# Nanobody mutations against a putative methylated DNA-protein cysteine methyltransferase

The target is a putative methylated DNA-protein cysteine methyltransferase from Gammaproteobacteria.

Target sequence: MNDSQKIYQVLHSIPKGRLCSYGEVAKLAGLPGKARWVGKLLSQLPADSKLPWFRVINAQGKISFPPGSESHSRQLNHLIEEGSADHQGKILWRECRWC

Starting nanobody, numbered sequentially along the chain: QVQLVESGGGLVQAGGSLRLACIASGRTSRLYYYAWFRQAPGKEREFVAAIIWVTGVAYYGESVKGRFTISRDNAKNTVYLQMNRLKPEDTAVYFCAAASRIIDDFYDPSNWNFWGQGTQVTVSS

Predicted structure:
């Protein structure tokens, strides 16, 4: 299984309503220290991807896209829909961490 | 809430092989890593091997690398330790361990949340 397949397998294992950091995904993929590469890989997913890329945020509990950007809003809407952010857009990092 | 039960220990001649199993039960969905540790009389627990449950990526202690193989069977919630070319110094109680959090140092027993009761492995010369 190649490195990107390992990352996809970890993504697929994150339950609905739960969150991981890029560094945690990298560690569970057996690729410690590769958090930046995880982020790059996720950013290259096609727009219609079924992988739950939106469940991955930074170690500070924040979406990595700039606040106010369309990408930030798109990810946040996924989190609200799953209950890992509240209806006011607050990400429930401590409550919803999977790892 | 989580139980780990080891099996497969016993007496074996030097140069022989043994396969340990660790069956996990209870609330196992958050167990991200499994490991084997061992403890010989008068010694501290020594890291043997670990496996990342989701990906099957394995890590080994230096003294067992090349002789031991850790593996898992998702369907059976079971972790195995295949021990080949056994030596008398492999004699120990072997413990299954599991962690419900991300670990940076697999060698430190305090990083592991759950432990089995252990199974005795005795290697005679």
């Amino acid at each position: 299984m190649n490195d990107s397949q390992k990352i996809y397998q970890v993504l697929h294992s994150i339950p609905k309503g739960r969150l991981c950091s890029y560094g945690e995904v990298a560690k569970l993929a057996g690729l410690p220290g590769k958090a930046r590469w995880v982020g790059k890989l996720l950013s290259q997913l096609p727009a219609d991807s079924k992988l739950p890329w939106f469940r991955v945020i930074n170690a500070q509990g924040k979406i990595s896209f700039p606040p106010g950007s369309e990408s930030h809003s798109r990810q946040l809407n996924h989190l609200i829909e799953e209950g890992s952010a509240d209806h006011q857009g607050k990400i429930l990092w401590r409550e919803c961490r999977w790892c | 809430q989580v139980q780990l039960v080891e099996s497969g220990g016993g007496l074996v001649q030097a140069g022989g092989s043994l396969r340990l199993a660790c069956i996990a039960s209870g609330r196992t969905s958050r167990l991200y890593y499994y490991a084997w540790f061992r403890q010989a009389p008068g010694k501290e627990r020594e890291f043997v091997a670990a496996i990342i449950w989701v990906t099957g990526v394995a890590y080994y202690g230096e003294s067992v690398k090349g002789r031991f193989t850790i593996s898992r069977d998702n369907a059976k919630n079971t972790v195995y330790l295949q021990m080949n070319r056994l030596k008398p110094e492999d004699t120990a109680v072997y413990f299954c361990a599991a962690a419900s959090r991300i670990i940076d140092d697999f060698y430190d027993p305090s990083n592991w949340n759950f432990w089995g009761q252990g199974t005795q492995v005795t290697v005679s010369s």

Every structure here, and every gain or loss in binding, is a computational prediction that no measurement has checked.

## CDR2 and the charged contact in CDR3

Q: In CDR2, the nanobody's Thr55 packs against target Lys6 and Ala29 and hydrogen-bonds to the backbone of Leu28. What does Thr55→Val do?

A: The mutation is predicted to strengthen binding, and this design becomes the running best. Val55 keeps the packing but gives up the hydrogen bond, while nearby Val57 loses contact with target Gly30. Valine has threonine's shape with a methyl replacing the hydroxyl, so the site probably favors a nonpolar surface over that bond.

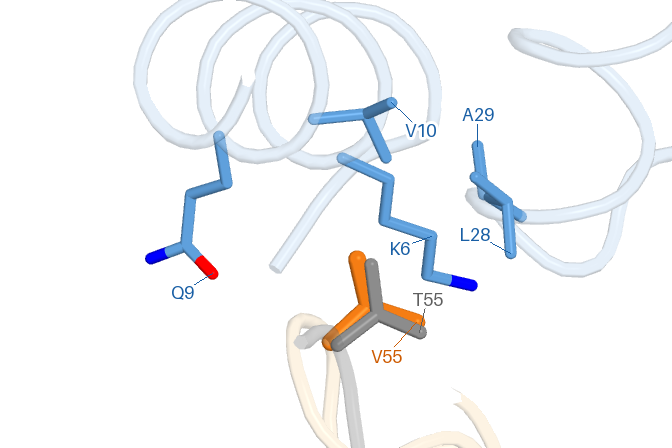
Thr55→Val beside target Lys6, Leu28 and Ala29, with the old side chain gray, the new one orange and target residues blue. In every panel, a dashed line is a polar contact in that particular model; only those that persist from model to model count as bonds in the text.

Q: Asp104 in CDR3 forms a salt bridge with target Lys27. How does Asp104→Arg fare?

A: Predicted binding is much weaker, and the variant has no reliable placement on the target. The charge reversal likely turns attraction to the lysine into repulsion. Asp104 stays.

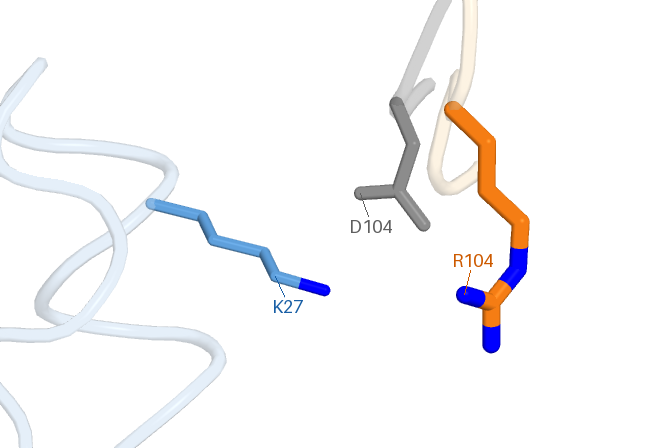
Asp104→Arg near target Lys27, with the variant overlaid on the earlier pose.

Q: Val54 in CDR2 rests against Gln9, Val10 and Ser13 on a target helix. What follows from Val54→Ile?

A: The change is computed to be favorable, so Ile54 joins Val55 in the running best. Isoleucine keeps the helix contacts and also reaches target Trp98. Its extra carbon probably fills spare room between the helix and the tryptophan.

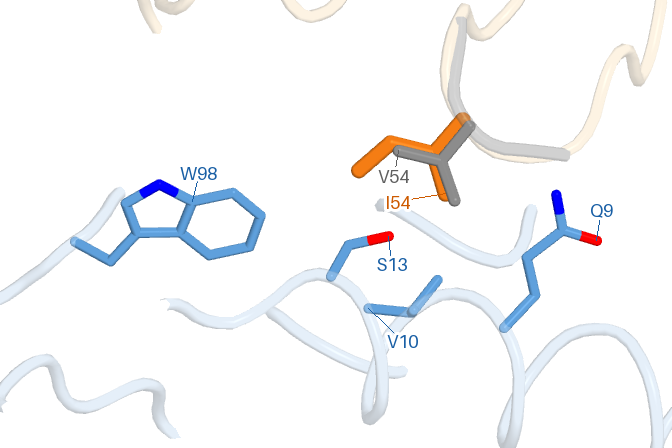
Val54→Ile among target Gln9, Val10, Ser13 and Trp98.

Q: With Ile54 now beside it, Val55 packs on target Lys6 and Ala29. What is the effect of Val55→Thr?

A: This reversal is predicted to weaken binding, and Val55 is kept. The hydrogen bond to the target's Leu28 backbone returns, as does Val57's contact with Gly30. More contacts need not mean a better design: shedding water from the hydroxyl may cost more than the bond repays.

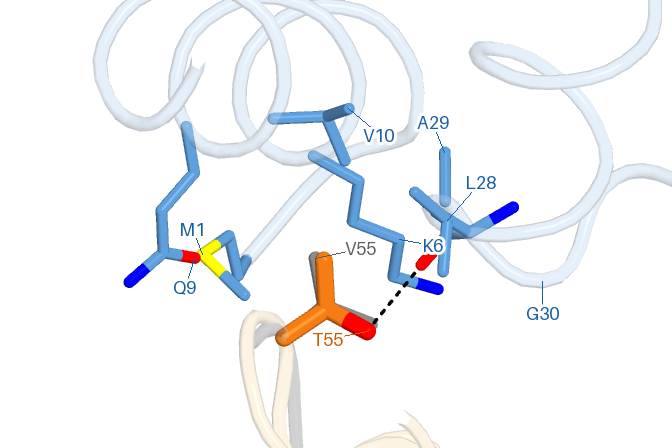
Val55→Thr with target Lys6, Leu28, Ala29 and Gly30.

## The surface around target Leu28

Q: Tyr32 in CDR1 lies against target Leu28, Trp98 and Cys99 and hydrogen-bonds to the Trp98 backbone. What happens with Tyr32→Trp?

A: The mutation is computed to be highly unfavorable and is dropped. Trp32 still meets Leu28 and Trp98, but without the Cys99 contact or the hydrogen bond. Its double ring may be too bulky to settle into this space.

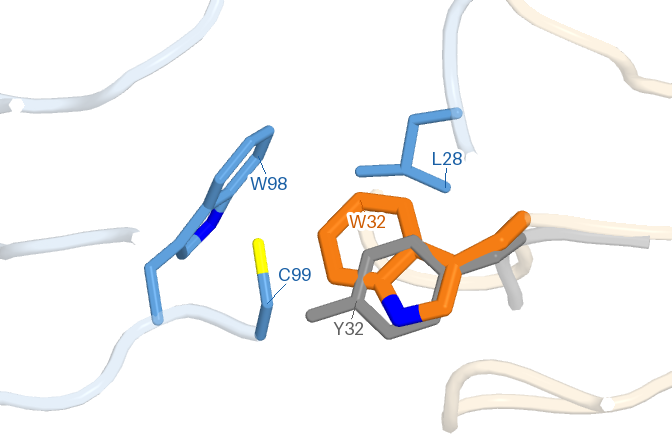
Tyr32→Trp next to target Leu28, Trp98 and Cys99.

Q: The next CDR1 residue, Tyr33, only grazes target Lys27 and Leu28. How does the design respond to Tyr33→Gln?

A: Predicted binding is far weaker, with no dependable model of the complex, so Tyr33 remains. Such light contact does not explain so large a loss. The ring may help support the nanobody's own loops in a way that flexible, polar glutamine cannot.

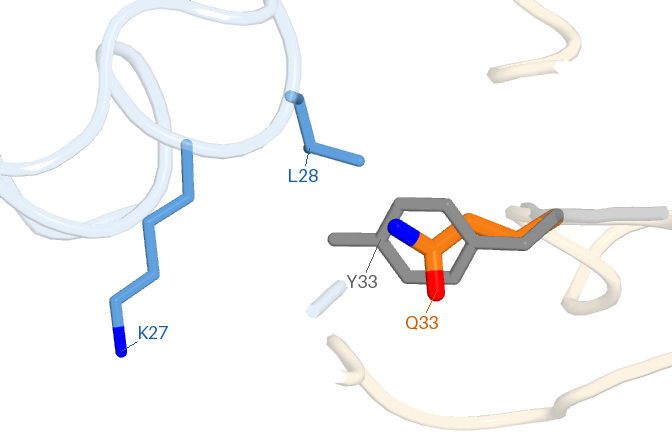
Tyr33→Gln beside target Lys27 and Leu28.

Q: In the running best, Ile102 of CDR3 packs against target Glu24, Lys27, Leu28 and Cys99. What does Ile102→His bring?

A: It is predicted to weaken binding sharply and is set aside. No convincing pose emerges. Isoleucine can nestle against leucine, cysteine and the carbon stems of the charged residues, whereas a flat, polar ring probably matches that surface poorly.

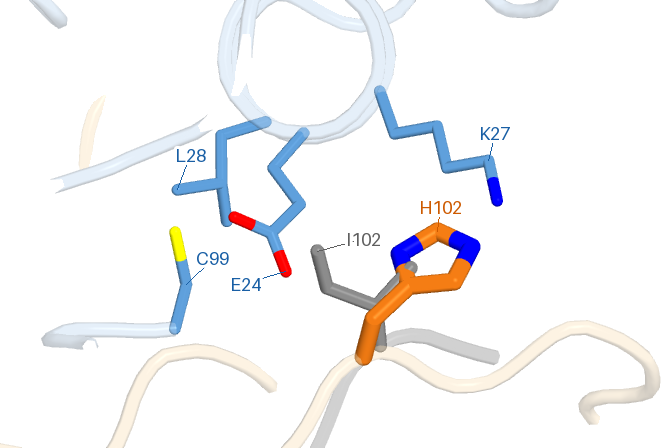
Ile102→His among target Glu24, Lys27, Leu28 and Cys99.

Q: Back in CDR2, Val55 sits against target Lys6 and Ala29. How does Val55→Met compare?

A: The result is computed to be strongly unfavorable, and the variant cannot be placed with confidence. Methionine is also nonpolar, but its longer, unbranched chain probably overfills a shallow site. The running best keeps valine.

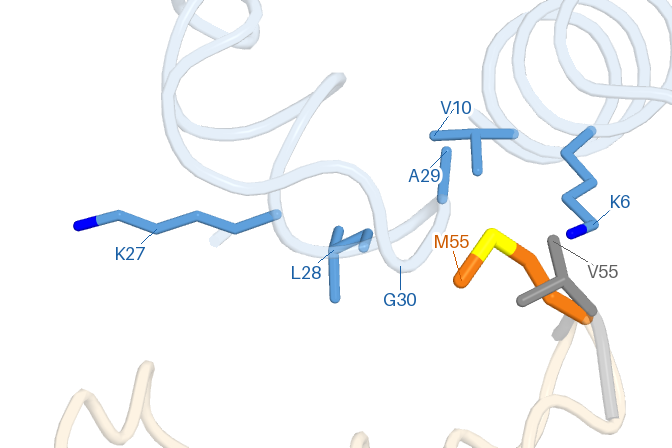
Val55→Met overlaid on the earlier pose, near target Lys6, Val10, Leu28 and Ala29.

Q: Tyr32 still packs on target Leu28, Trp98 and Cys99, with its hydrogen bond to the Trp98 backbone. What comes of Tyr32→Leu?

A: Predicted binding is much stronger, and Leu32 enters the running best alongside Ile54 and Val55. It packs on Leu28 and Trp98, giving up both the Cys99 contact and the hydrogen bond. Tryptophan lost the same interactions, so their loss cannot explain the opposite outcomes. A moderately sized, wholly nonpolar side chain likely suits this hydrophobic patch.

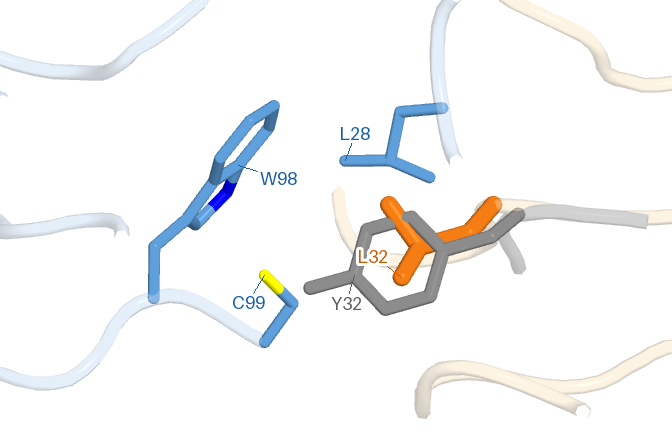
Tyr32→Leu against target Leu28, Trp98 and Cys99.

## The rim of the interface

Q: Tyr59 in CDR2 brushes Gly30 and Pro32 in a target loop. What does Tyr59→His do?

A: The mutation is predicted to weaken binding and is not carried forward. His59 makes no consistent contact with the target. The smaller, more polar ring may fall short of a surface that tyrosine just reaches.

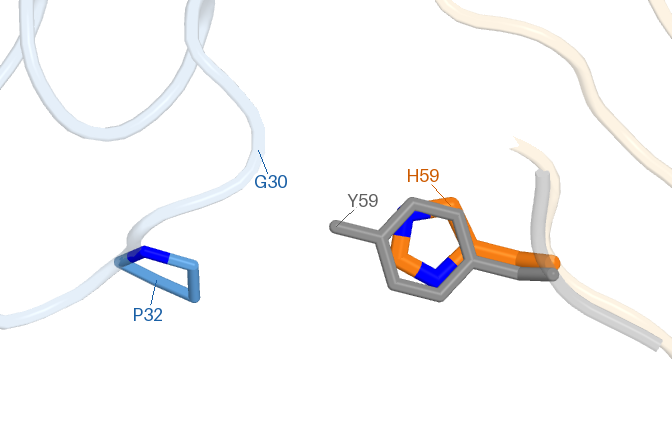
Tyr59→His near target Gly30 and Pro32.

Q: Arg101 in CDR3 makes only glancing contact with target Cys99. How does Arg101→Ile fare?

A: This change is computed to be unfavorable, so Arg101 stays. Ile101 touches Cys99 just as lightly, but the nanobody's Leu32 no longer packs on target Trp98. The cost may therefore be indirect, arising from a shift in how the neighboring loops sit.

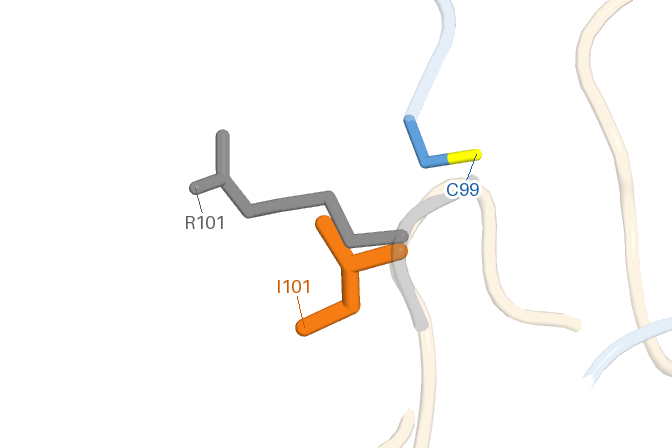
Arg101→Ile beside target Cys99.

Q: Tyr59 retains its light touch on target Gly30 and Pro32. What is the effect of Tyr59→Asn?

A: Predicted binding is weaker, and the running best is unchanged. Like histidine, asparagine has no lasting contact with the target. Together these trials suggest that tyrosine's reach or broad ring is useful even at the rim.

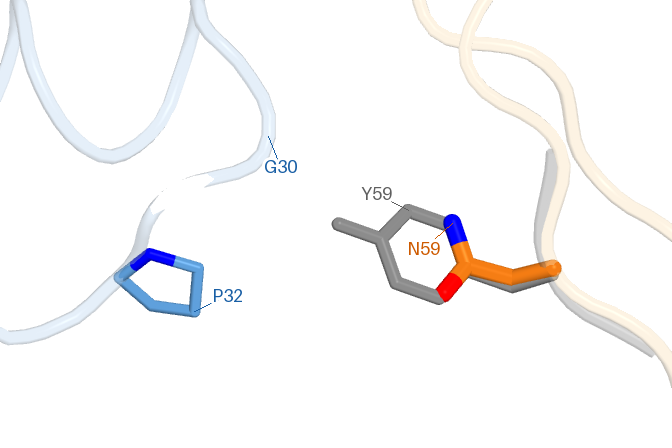
Tyr59→Asn with target Gly30 and Pro32.

## The nonpolar contacts across the CDRs

Q: Leu32 in CDR1 packs against target Leu28 and Trp98. What happens with Leu32→Phe?

A: Predicted binding is essentially unchanged, and the running best keeps leucine. Phe32 holds those contacts and adds target Cys99 without a clear benefit. A single ring apparently fits, which suggests that tyrosine's drawback is its hydroxyl, while tryptophan's may be its size or its polar ring nitrogen.

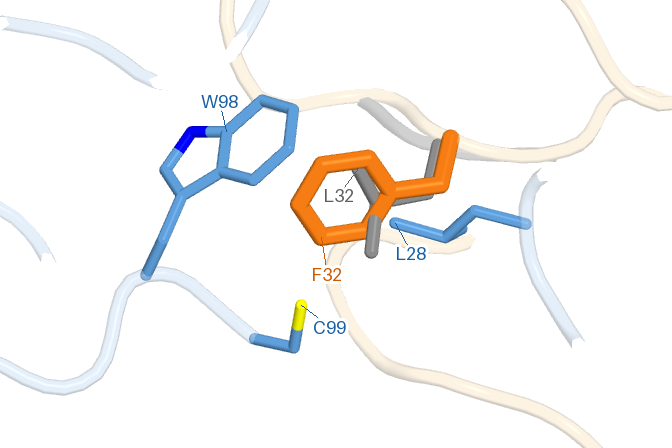
Leu32→Phe next to target Leu28, Trp98 and Cys99.

Q: In the running best, Val57 of CDR2 touches target Lys6 and Gly30. What follows from Val57→Leu?

A: The mutation is predicted to weaken binding greatly and is discarded. Leu57 keeps Gly30 but loses Lys6, and over in CDR3, Ile102 loses target Glu24. Leucine is longer and branches farther from the backbone, so it may nudge the whole nanobody out of position.

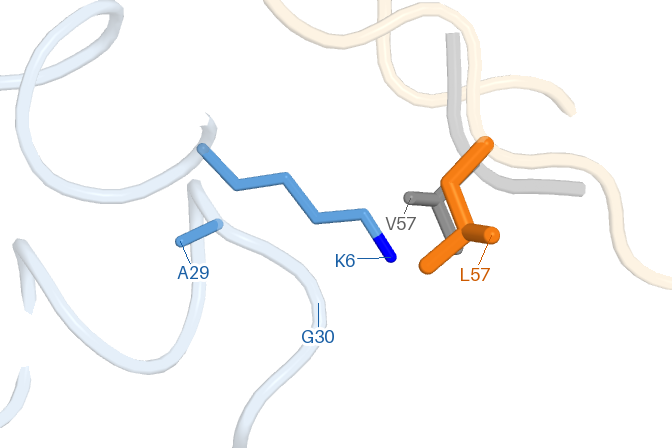
Val57→Leu near target Lys6, Ala29 and Gly30.

Q: Val55 continues to pack on target Lys6 and Ala29. How does the design respond to Val55→Phe?

A: Predicted binding is far weaker, and no trustworthy pose is found. Valine stays. As with methionine, the likely problem is excess bulk against the target helix.

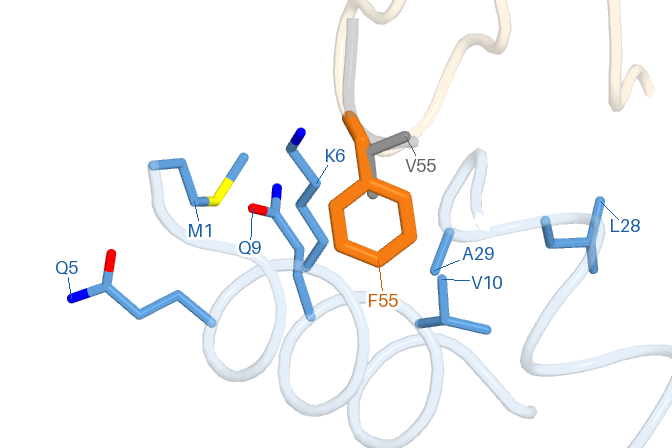
Val55→Phe overlaid on the earlier pose, beside target Lys6, Gln9, Val10, Leu28 and Ala29.

Q: Ile102 in CDR3 lies against target Glu24, Lys27, Leu28 and Cys99. What does Ile102→Phe do?

A: It is computed to be very unfavorable, and Ile102 is retained. Phe102 touches the same residues, so the contacts alone do not explain the loss. Since both histidine and phenylalanine fare badly, the site may need a branched aliphatic shape that flat rings cannot supply.

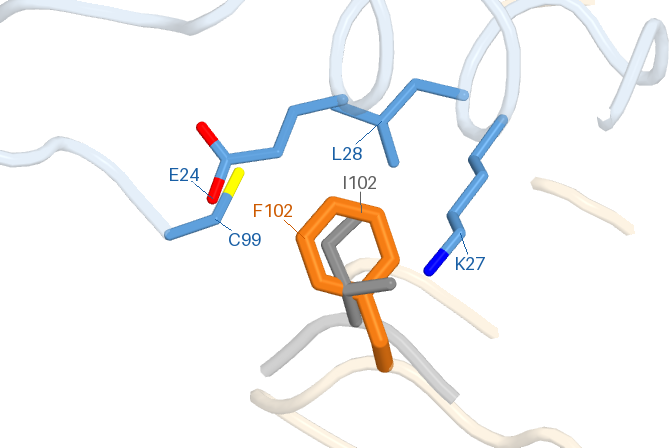
Ile102→Phe among target Glu24, Lys27, Leu28 and Cys99.

## The whole interface

The best design overall carries Tyr32→Leu, Val54→Ile and Thr55→Val. Its complex is modelled with confidence, and its predicted binding is much stronger than that of the starting nanobody.

Final sequence: QVQLVESGGGLVQAGGSLRLACIASGRTSRLLYYAWFRQAPGKEREFVAAIIWIVGVAYYGESVKGRFTISRDNAKNTVYLQMNRLKPEDTAVYFCAAASRIIDDFYDPSNWNFWGQGTQVTVSS

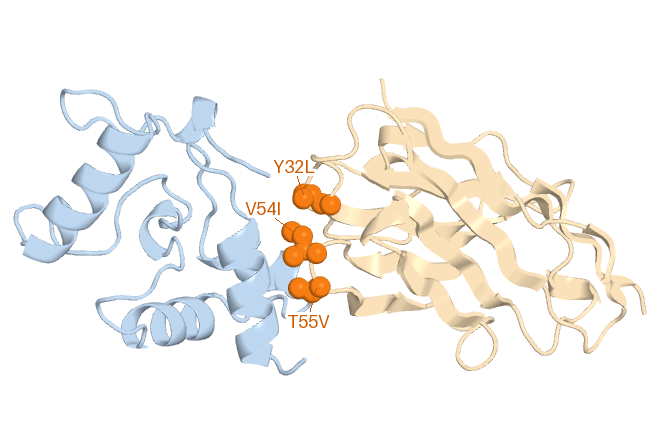
The final complex, with the target pale blue, the nanobody pale orange and the side chains that differ from the start shown as orange spheres.

The predictions favor closely fitted nonpolar side chains around target Leu28 and Trp98. Nanobody position 32 does best with leucine or phenylalanine, and position 102 with isoleucine. Tyr33 and the untested Ile52 also pack on Leu28 in the final model.

In CDR2, the predictions favor side chains that branch close to the backbone. Isoleucine at position 54 spans the target's Gln9 to Ser13 stretch and Trp98, while valines at 55 and 57 fit against its Lys6, Ala29 and Gly30. In CDR3, they favor keeping the negative charge of Asp104 opposite target Lys27. Tyr33, Tyr59 and Arg101 are worth retaining too, since replacing them weakens predicted binding despite their light contacts when tested.

The choices to avoid, by these predictions, are larger side chains at nanobody positions 55 and 57, rings at 102, tryptophan at 32 and a positive charge at 104. Hydroxyl-bearing residues at 32 and 55 are also disfavored, even though they form hydrogen bonds to the target's backbone.